Side-chain replacements in a nanobody against a Phyllobacterium phasin domain-containing protein

The surface this nanobody covers is mostly helical, with acidic side chains set among nonpolar and neutral polar ones, and it extends onto a loop near the C-terminus. It belongs to a phasin domain-containing protein from Phyllobacterium.

Target sequence: MAIDWITTLQEQADFATQIAEDVNQTLDLPDLTPGQASRLYRTVEQGAQTFDRIIDEMEQHDLDVSLTAAAETIADVWTNLSVATANKVRVLQGLAPIEFPRSKDEA

Starting nanobody sequence: QVQLVESGGGMVQPGGSLRLSCAASGFILRRLIMSWVRRAPGKGPEWVSTISPGFGKTSYADSVKGRFTISRDNAKNTLYLQMNSLKPEDTALYYCTAEAKLSDLVRVSPIDYWGQGTQVTVSS

Backbone model:
């Protein structure tokens, strides 16, 4: 059976959007604990890993550029979710966020 | 915590080849925009090459096109720059950089990481 890439990406976009809304709201909670943030990060990472596998499968096909562009947009969401949740965990644990000063601004 | 470590630089004659490596820890390379940037003595930074997250689409500065090849090994979480037909003007400190492409759906601060660089010297 051939993979219906349009439907697959539509479902993944809807899922990523719903997770992003949940993450944005959860990370704003004033009483969020490190344990709660860690569970959120693991949930996000599961979704990100699922989408990594979808990208790997798409790479094995010669797909139209509109499909690969849509997949890249979804992948950007998962990357941002992974970073946002990981940073929140580290902040709540008293560690530095995962980012450095922008050294390329030092011309 | 997050670290980018370049290696593989050295001294080489014009026309020679080198392969640079950038090992990443603390994040997953395939999800980030990865670039090589170089700084020649007394000059500002010059973009060399980029590989996109996910599908790994590549782009190159005109000055290196056809001579340099950027690549990524997702299993090793390592970025490479294969440098062929090296010229004296390629002499520089080469940095690997990582950044995230921002999405409107997620409230996140920009990410921008640089390694310490590896020196490439091309001279007779």

Binding has not been measured, and every structure and effect described here is a computed prediction. Residues are numbered sequentially along each chain, without an antibody numbering scheme. Each variant is made from and compared with the current lead, which at first is the starting design.

Modeling suggests that, upon replacing Y with H at position 113, the binder retains about the same affinity. In CDR3, Y113 rests against target I98 and E99 and hydrogen bonds to the latter's backbone. Histidine keeps no lasting contact, while binder R30 gains a salt bridge to target D52. The tyrosine's contacts seem either dispensable or offset by that gain, and the current lead stays.

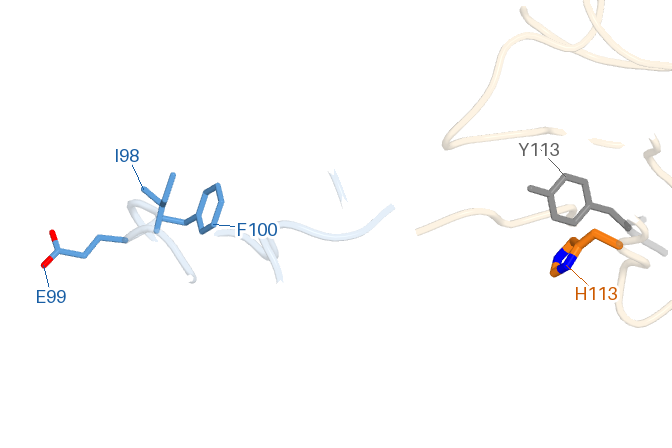
Y to H at position 113, with the old side chain in gray, the new one in orange and target I98, E99 and F100 in blue. These views use one predicted model apiece and draw its polar contacts as dashes; only those that persist from model to model count as bonds in the text.

As a result of Y to L at position 113, predicted affinity roughly holds. Leucine gives up the tyrosine's contacts and only grazes target F100, while contacts elsewhere are both gained and lost. Two unlike substitutes giving similar results suggests that little depends on this side chain. Tyrosine stays.

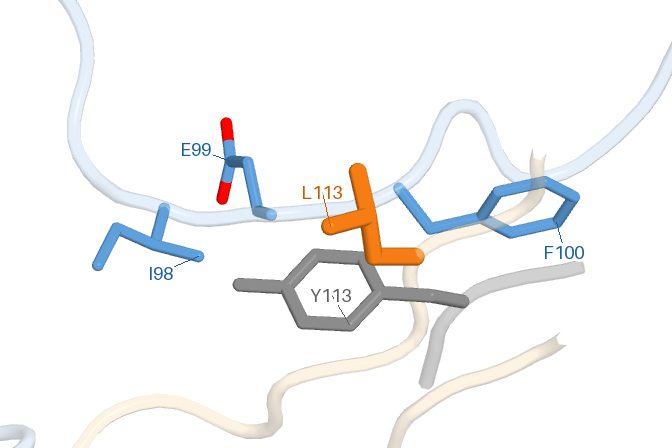
Y to L at position 113, beside target I98, E99 and F100.

With R to K at position 31, the modeled complex seems far more loosely bound. R31, in CDR1, forms salt bridges with target E45 and D52, touches A48 and T79, and makes a backbone hydrogen bond to T79. The variant cannot be placed reliably, so its contacts are unknown. Lysine keeps the charge, but in this design the broader reach of arginine between the acids may matter.

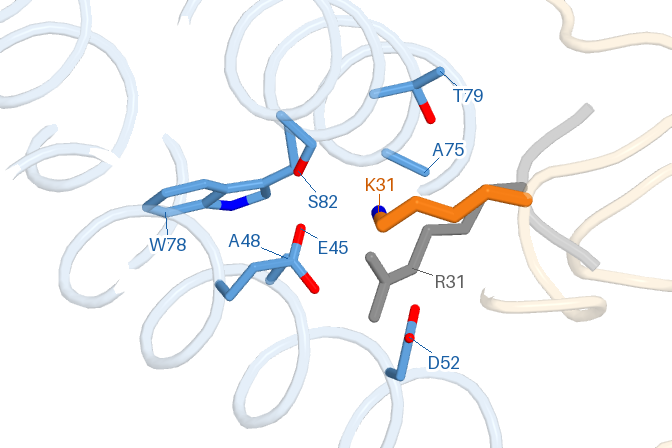
R to K at position 31, among target residues including E45, A48, D52 and T79.

Modeling suggests that the binder loses affinity upon V to I at position 106. This CDR3 valine sits against target N80 and L81, and the isoleucine variant yields no trustworthy arrangement. Isoleucine is only one carbon larger, so the site may be closely matched to valine's shape.

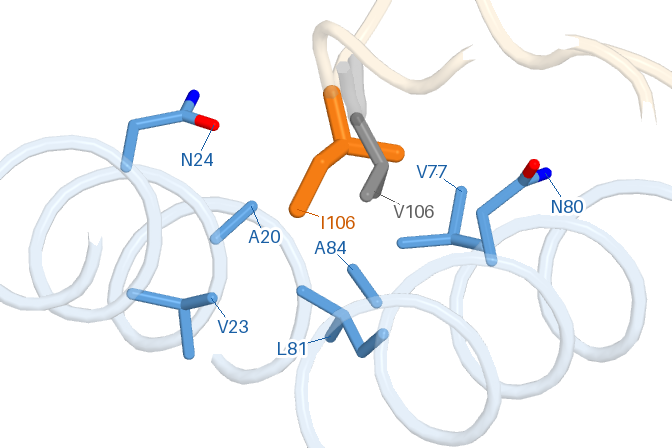
V to I at position 106, among target residues including N24, N80, L81 and A84.

As a result of R to Y at position 107, computed affinity decreases. R107, in CDR3, hydrogen bonds with target N24 and forms a salt bridge with target D28. The variant's placement is uncertain, but neutral tyrosine cannot supply that charge pairing, a plausible cause of the loss.

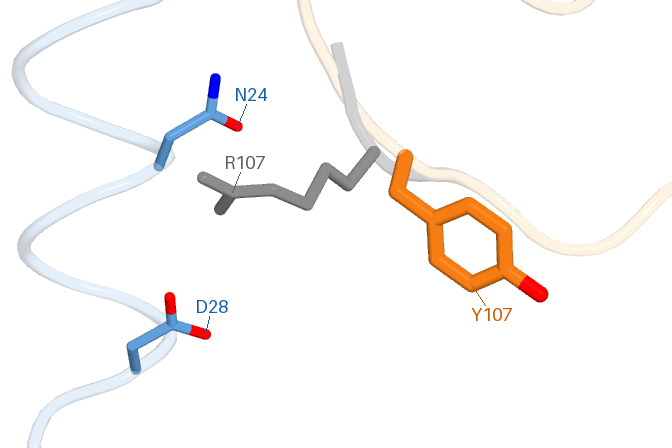
R to Y at position 107, beside target N24 and D28.

With K to L at position 101, the predicted complex seems more loosely bound. K101, also in CDR3, lies against target D76 and makes a backbone hydrogen bond to target N80. No dependable structure emerges for leucine, though a nonpolar side chain is probably a poorer neighbor for aspartate than a positive one. The starting design remains the current lead.

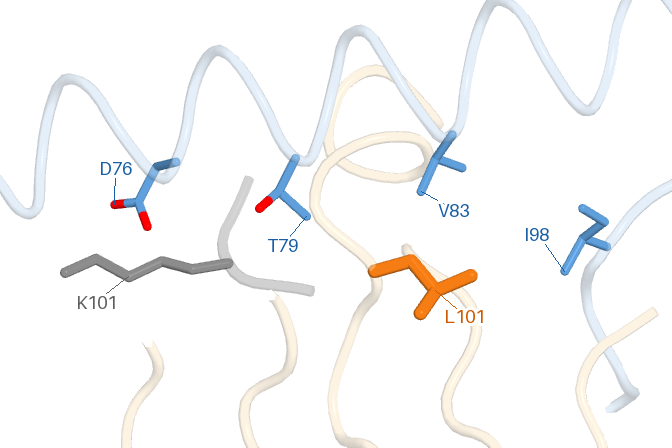
K to L at position 101, with the variant laid onto the earlier design's pose near target D76, T79, V83 and I98.

Modeling suggests that, upon D to E at position 112, the binder gains affinity. The CDR3 aspartate lightly brushes target F100, P101, R102 and K104, and glutamate brushes just F100 and P101. It offers the same charge on a longer side chain, but these faint contacts do not explain the gain. This variant becomes the current lead.

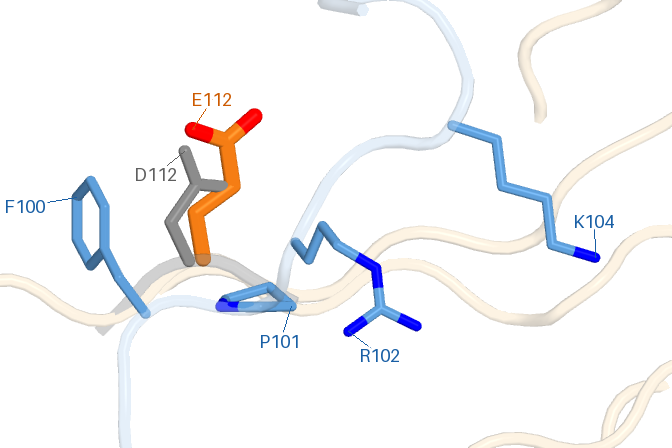
D to E at position 112, beside target F100, P101, R102 and K104.

Following I to R at position 111, expected affinity decreases. I111, in CDR3, makes a nonpolar contact with target V83, whereas arginine finds no stable partner. Binder S103 also loses its backbone hydrogen bond to target N80, and binder L105 leaves target V77. A long charged side chain appears to suit this spot poorly, and isoleucine stays.

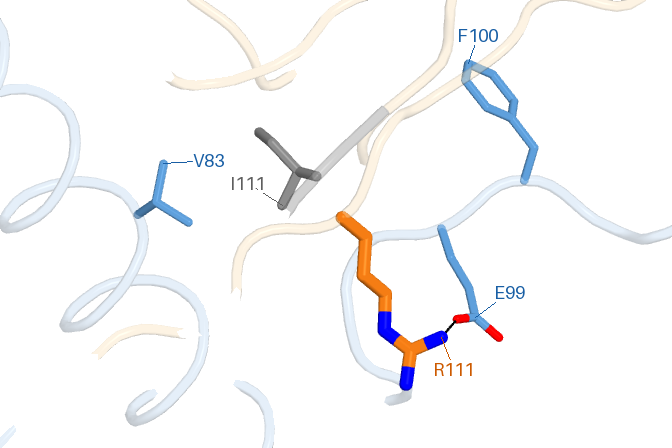
I to R at position 111, beside target V83, E99 and F100.

With G to A at position 54, the modeled complex seems more tightly bound. The CDR2 glycine hardly reaches target I55, while alanine settles against it. The added methyl group probably extends the nonpolar contact that neighboring binder F55 already makes there. Although binder R31 loses touch with target A48, the replacement joins E112 in the current lead.

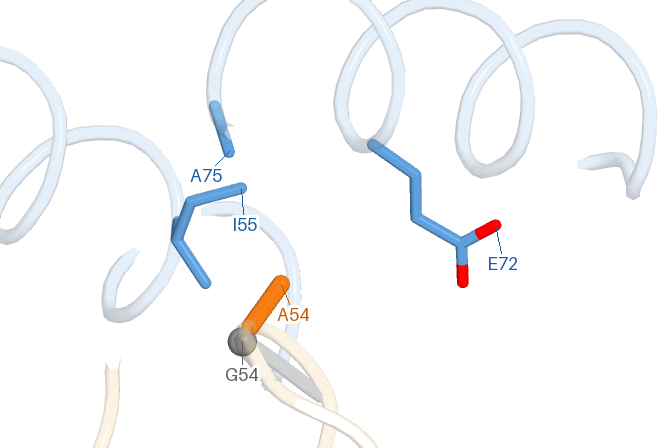
G to A at position 54, beside target I55, E72 and A75.

Modeling suggests a gain in affinity upon A to L at position 100. In CDR3, alanine only skims target T79, but leucine reaches across T79, N80 and V83, plausibly filling unused space against the helix. Salt bridges also appear from binder R30 to target E59 and from binder K101 to target D76, so the benefit may be partly indirect. Some contacts go, including the backbone hydrogen bond from binder R31 to target T79. L100 is carried forward with A54 and E112.

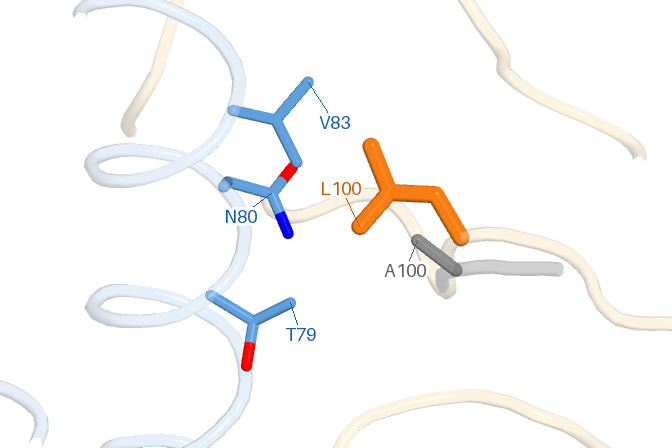
A to L at position 100, beside target T79, N80 and V83.

When R to K at position 31 is made in this current lead, predicted affinity roughly holds. Lysine keeps the salt bridge to target D52 but loses arginine's contacts with E45 and T79. The same replacement is very costly in the starting design, so the accumulated replacements may make the interface less reliant on this residue. An outcome depends on the background in which it is tested. Arginine stays.

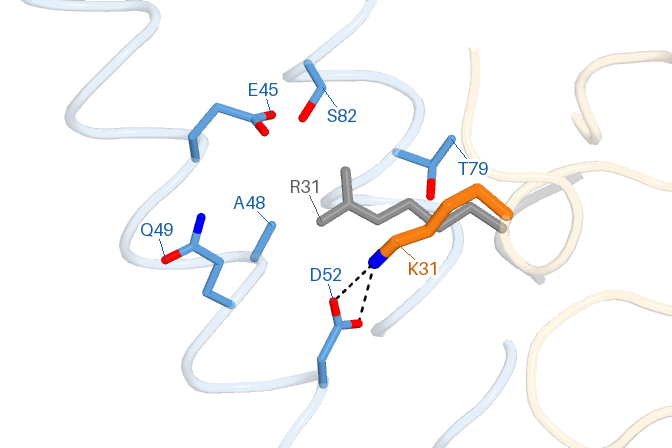
R to K at position 31, among target residues including E45, Q49, D52 and T79.

With L to I at position 102, the computed complex seems about as tightly bound. Both side chains make only glancing contact with target N80, so branching at this CDR3 position probably matters little to the interface. The current lead keeps leucine.

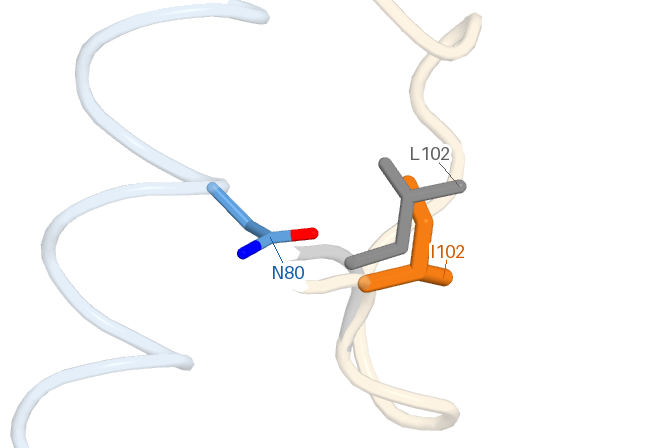
L to I at position 102, beside target N80.

Modeling suggests that, upon R to G at position 31, the binder loses affinity. Glycine gives up the salt bridges to target E45 and D52 and scarcely meets T79, while binder R30 and A54 both lose contact with target I55. Binder R30 picks up target D52, apparently without making up the difference. Set beside the lysine result, this suggests that the position still needs a long positive side chain.

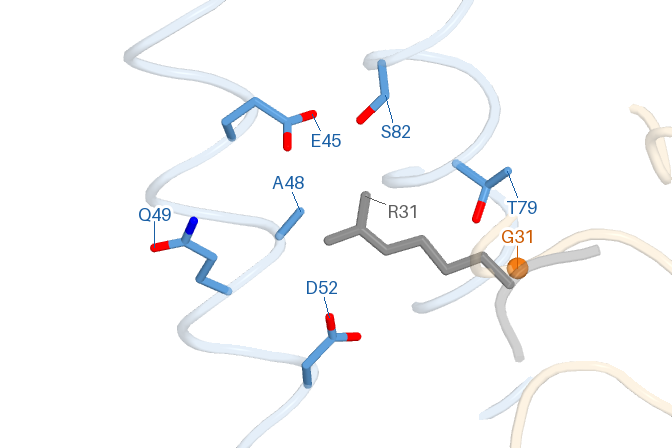
R to G at position 31, among target residues including E45, D52 and T79.

As a result of V to Y at position 106, predicted affinity decreases. Tyrosine keeps valine's contacts with target N80 and L81 and adds A20, V23, N24 and A84. However, backbone hydrogen bonds disappear from binder S103 to target N80 and from binder L105 and R107 to target N24. The bulky ring likely displaces the loop, so touching more of the target need not mean fitting it better.

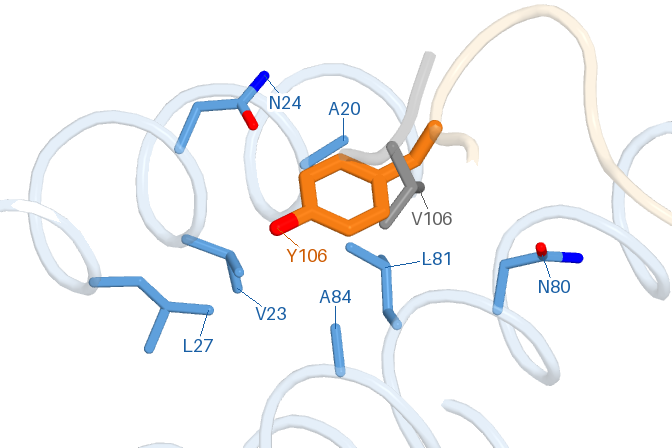
V to Y at position 106, among target residues including A20, V23, N24, N80 and L81.

With S to T at position 103, the modeled complex seems about as tightly bound as before. Threonine preserves this CDR3 serine's contacts with target V77 and N80, including the backbone hydrogen bond to N80, and also touches D76. There appears to be room for the extra methyl group but no clear reward, and serine stays.

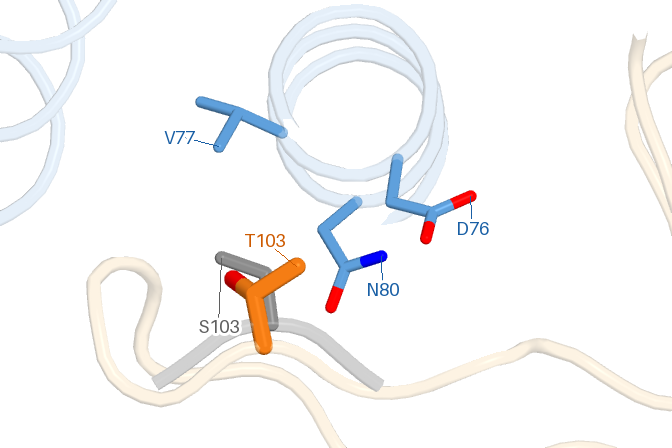
S to T at position 103, beside target D76, V77 and N80.

Modeling suggests a large loss of affinity upon S to Y at position 103. Tyrosine lies against target T73 and D76 and hydrogen bonds to D76, but abandons V77 and N80, along with the backbone hydrogen bond. Since threonine is tolerated, size is the likely problem: a small residue may let the loop sit close to the helix.

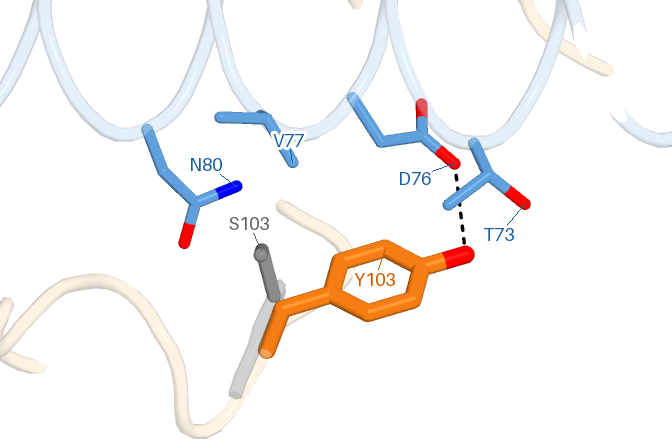
S to Y at position 103, beside target T73, D76, V77 and N80.

As a result of V to N at position 106, computed affinity falls sharply. Asparagine hydrogen bonds to target N80 and A84 and lies against V83 and A84, but loses valine's contact with L81. Binder L100 also parts from target N80, binder S103 from target V77, and binder L105 loses its backbone hydrogen bond to target N24. The new bonds probably cannot repay the cost of burying a polar amide and rearranging the loop.

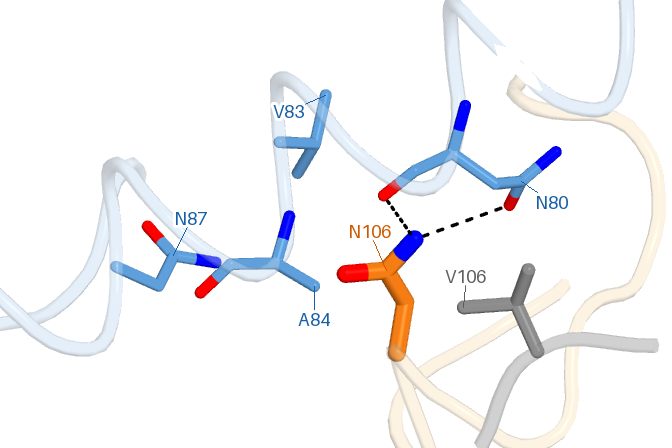
V to N at position 106, with the old binder laid onto the new pose near target N80, V83, A84 and N87.

The best design overall carries G to A at position 54, A to L at position 100 and D to E at position 112. It is predicted to bind far more tightly than the starting design, and its interface is modeled with confidence.

Final nanobody sequence: QVQLVESGGGMVQPGGSLRLSCAASGFILRRLIMSWVRRAPGKGPEWVSTISPAFGKTSYADSVKGRFTISRDNAKNTLYLQMNSLKPEDTALYYCTAELKLSDLVRVSPIEYWGQGTQVTVSS

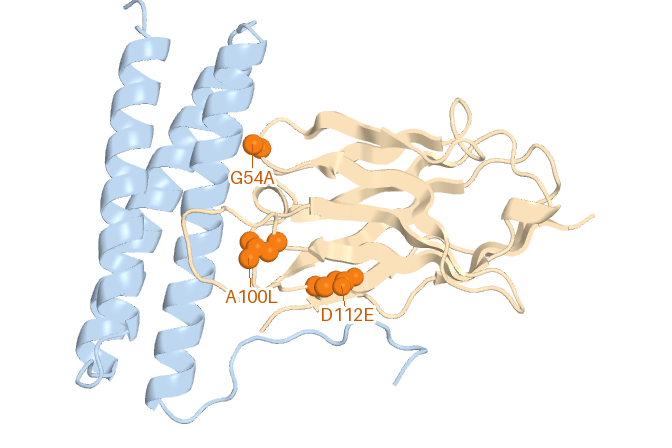
The whole final complex, with the target in pale blue, the binder in pale orange and the side chains that differ from the start as orange spheres.

Against this target, the predictions favor a CDR3 that fits closely along the helix from target D76 to A84 and keeps its backbone hydrogen bonds to N80 and N24. On the binder, that means leucine at 100, a small serine or threonine at 103, valine at 106 and nonpolar isoleucine at 111, with alanine at 54 in CDR2 meeting target I55. They also favor positive side chains facing the target's acids: binder R31 toward E45 and D52, binder K101 toward D76 and binder R107 toward D28. Glutamate is preferred at binder position 112 for reasons the contacts leave open, while positions 102 and 113 tolerate the replacements tried.

The predictions disfavor removing those positive charges, putting arginine at 111, placing a bulky ring at 103 or 106, and making 106 polar or even slightly larger. Added contact appears to help where it fills a gap, provided the CDR3 backbone keeps its hold on the target.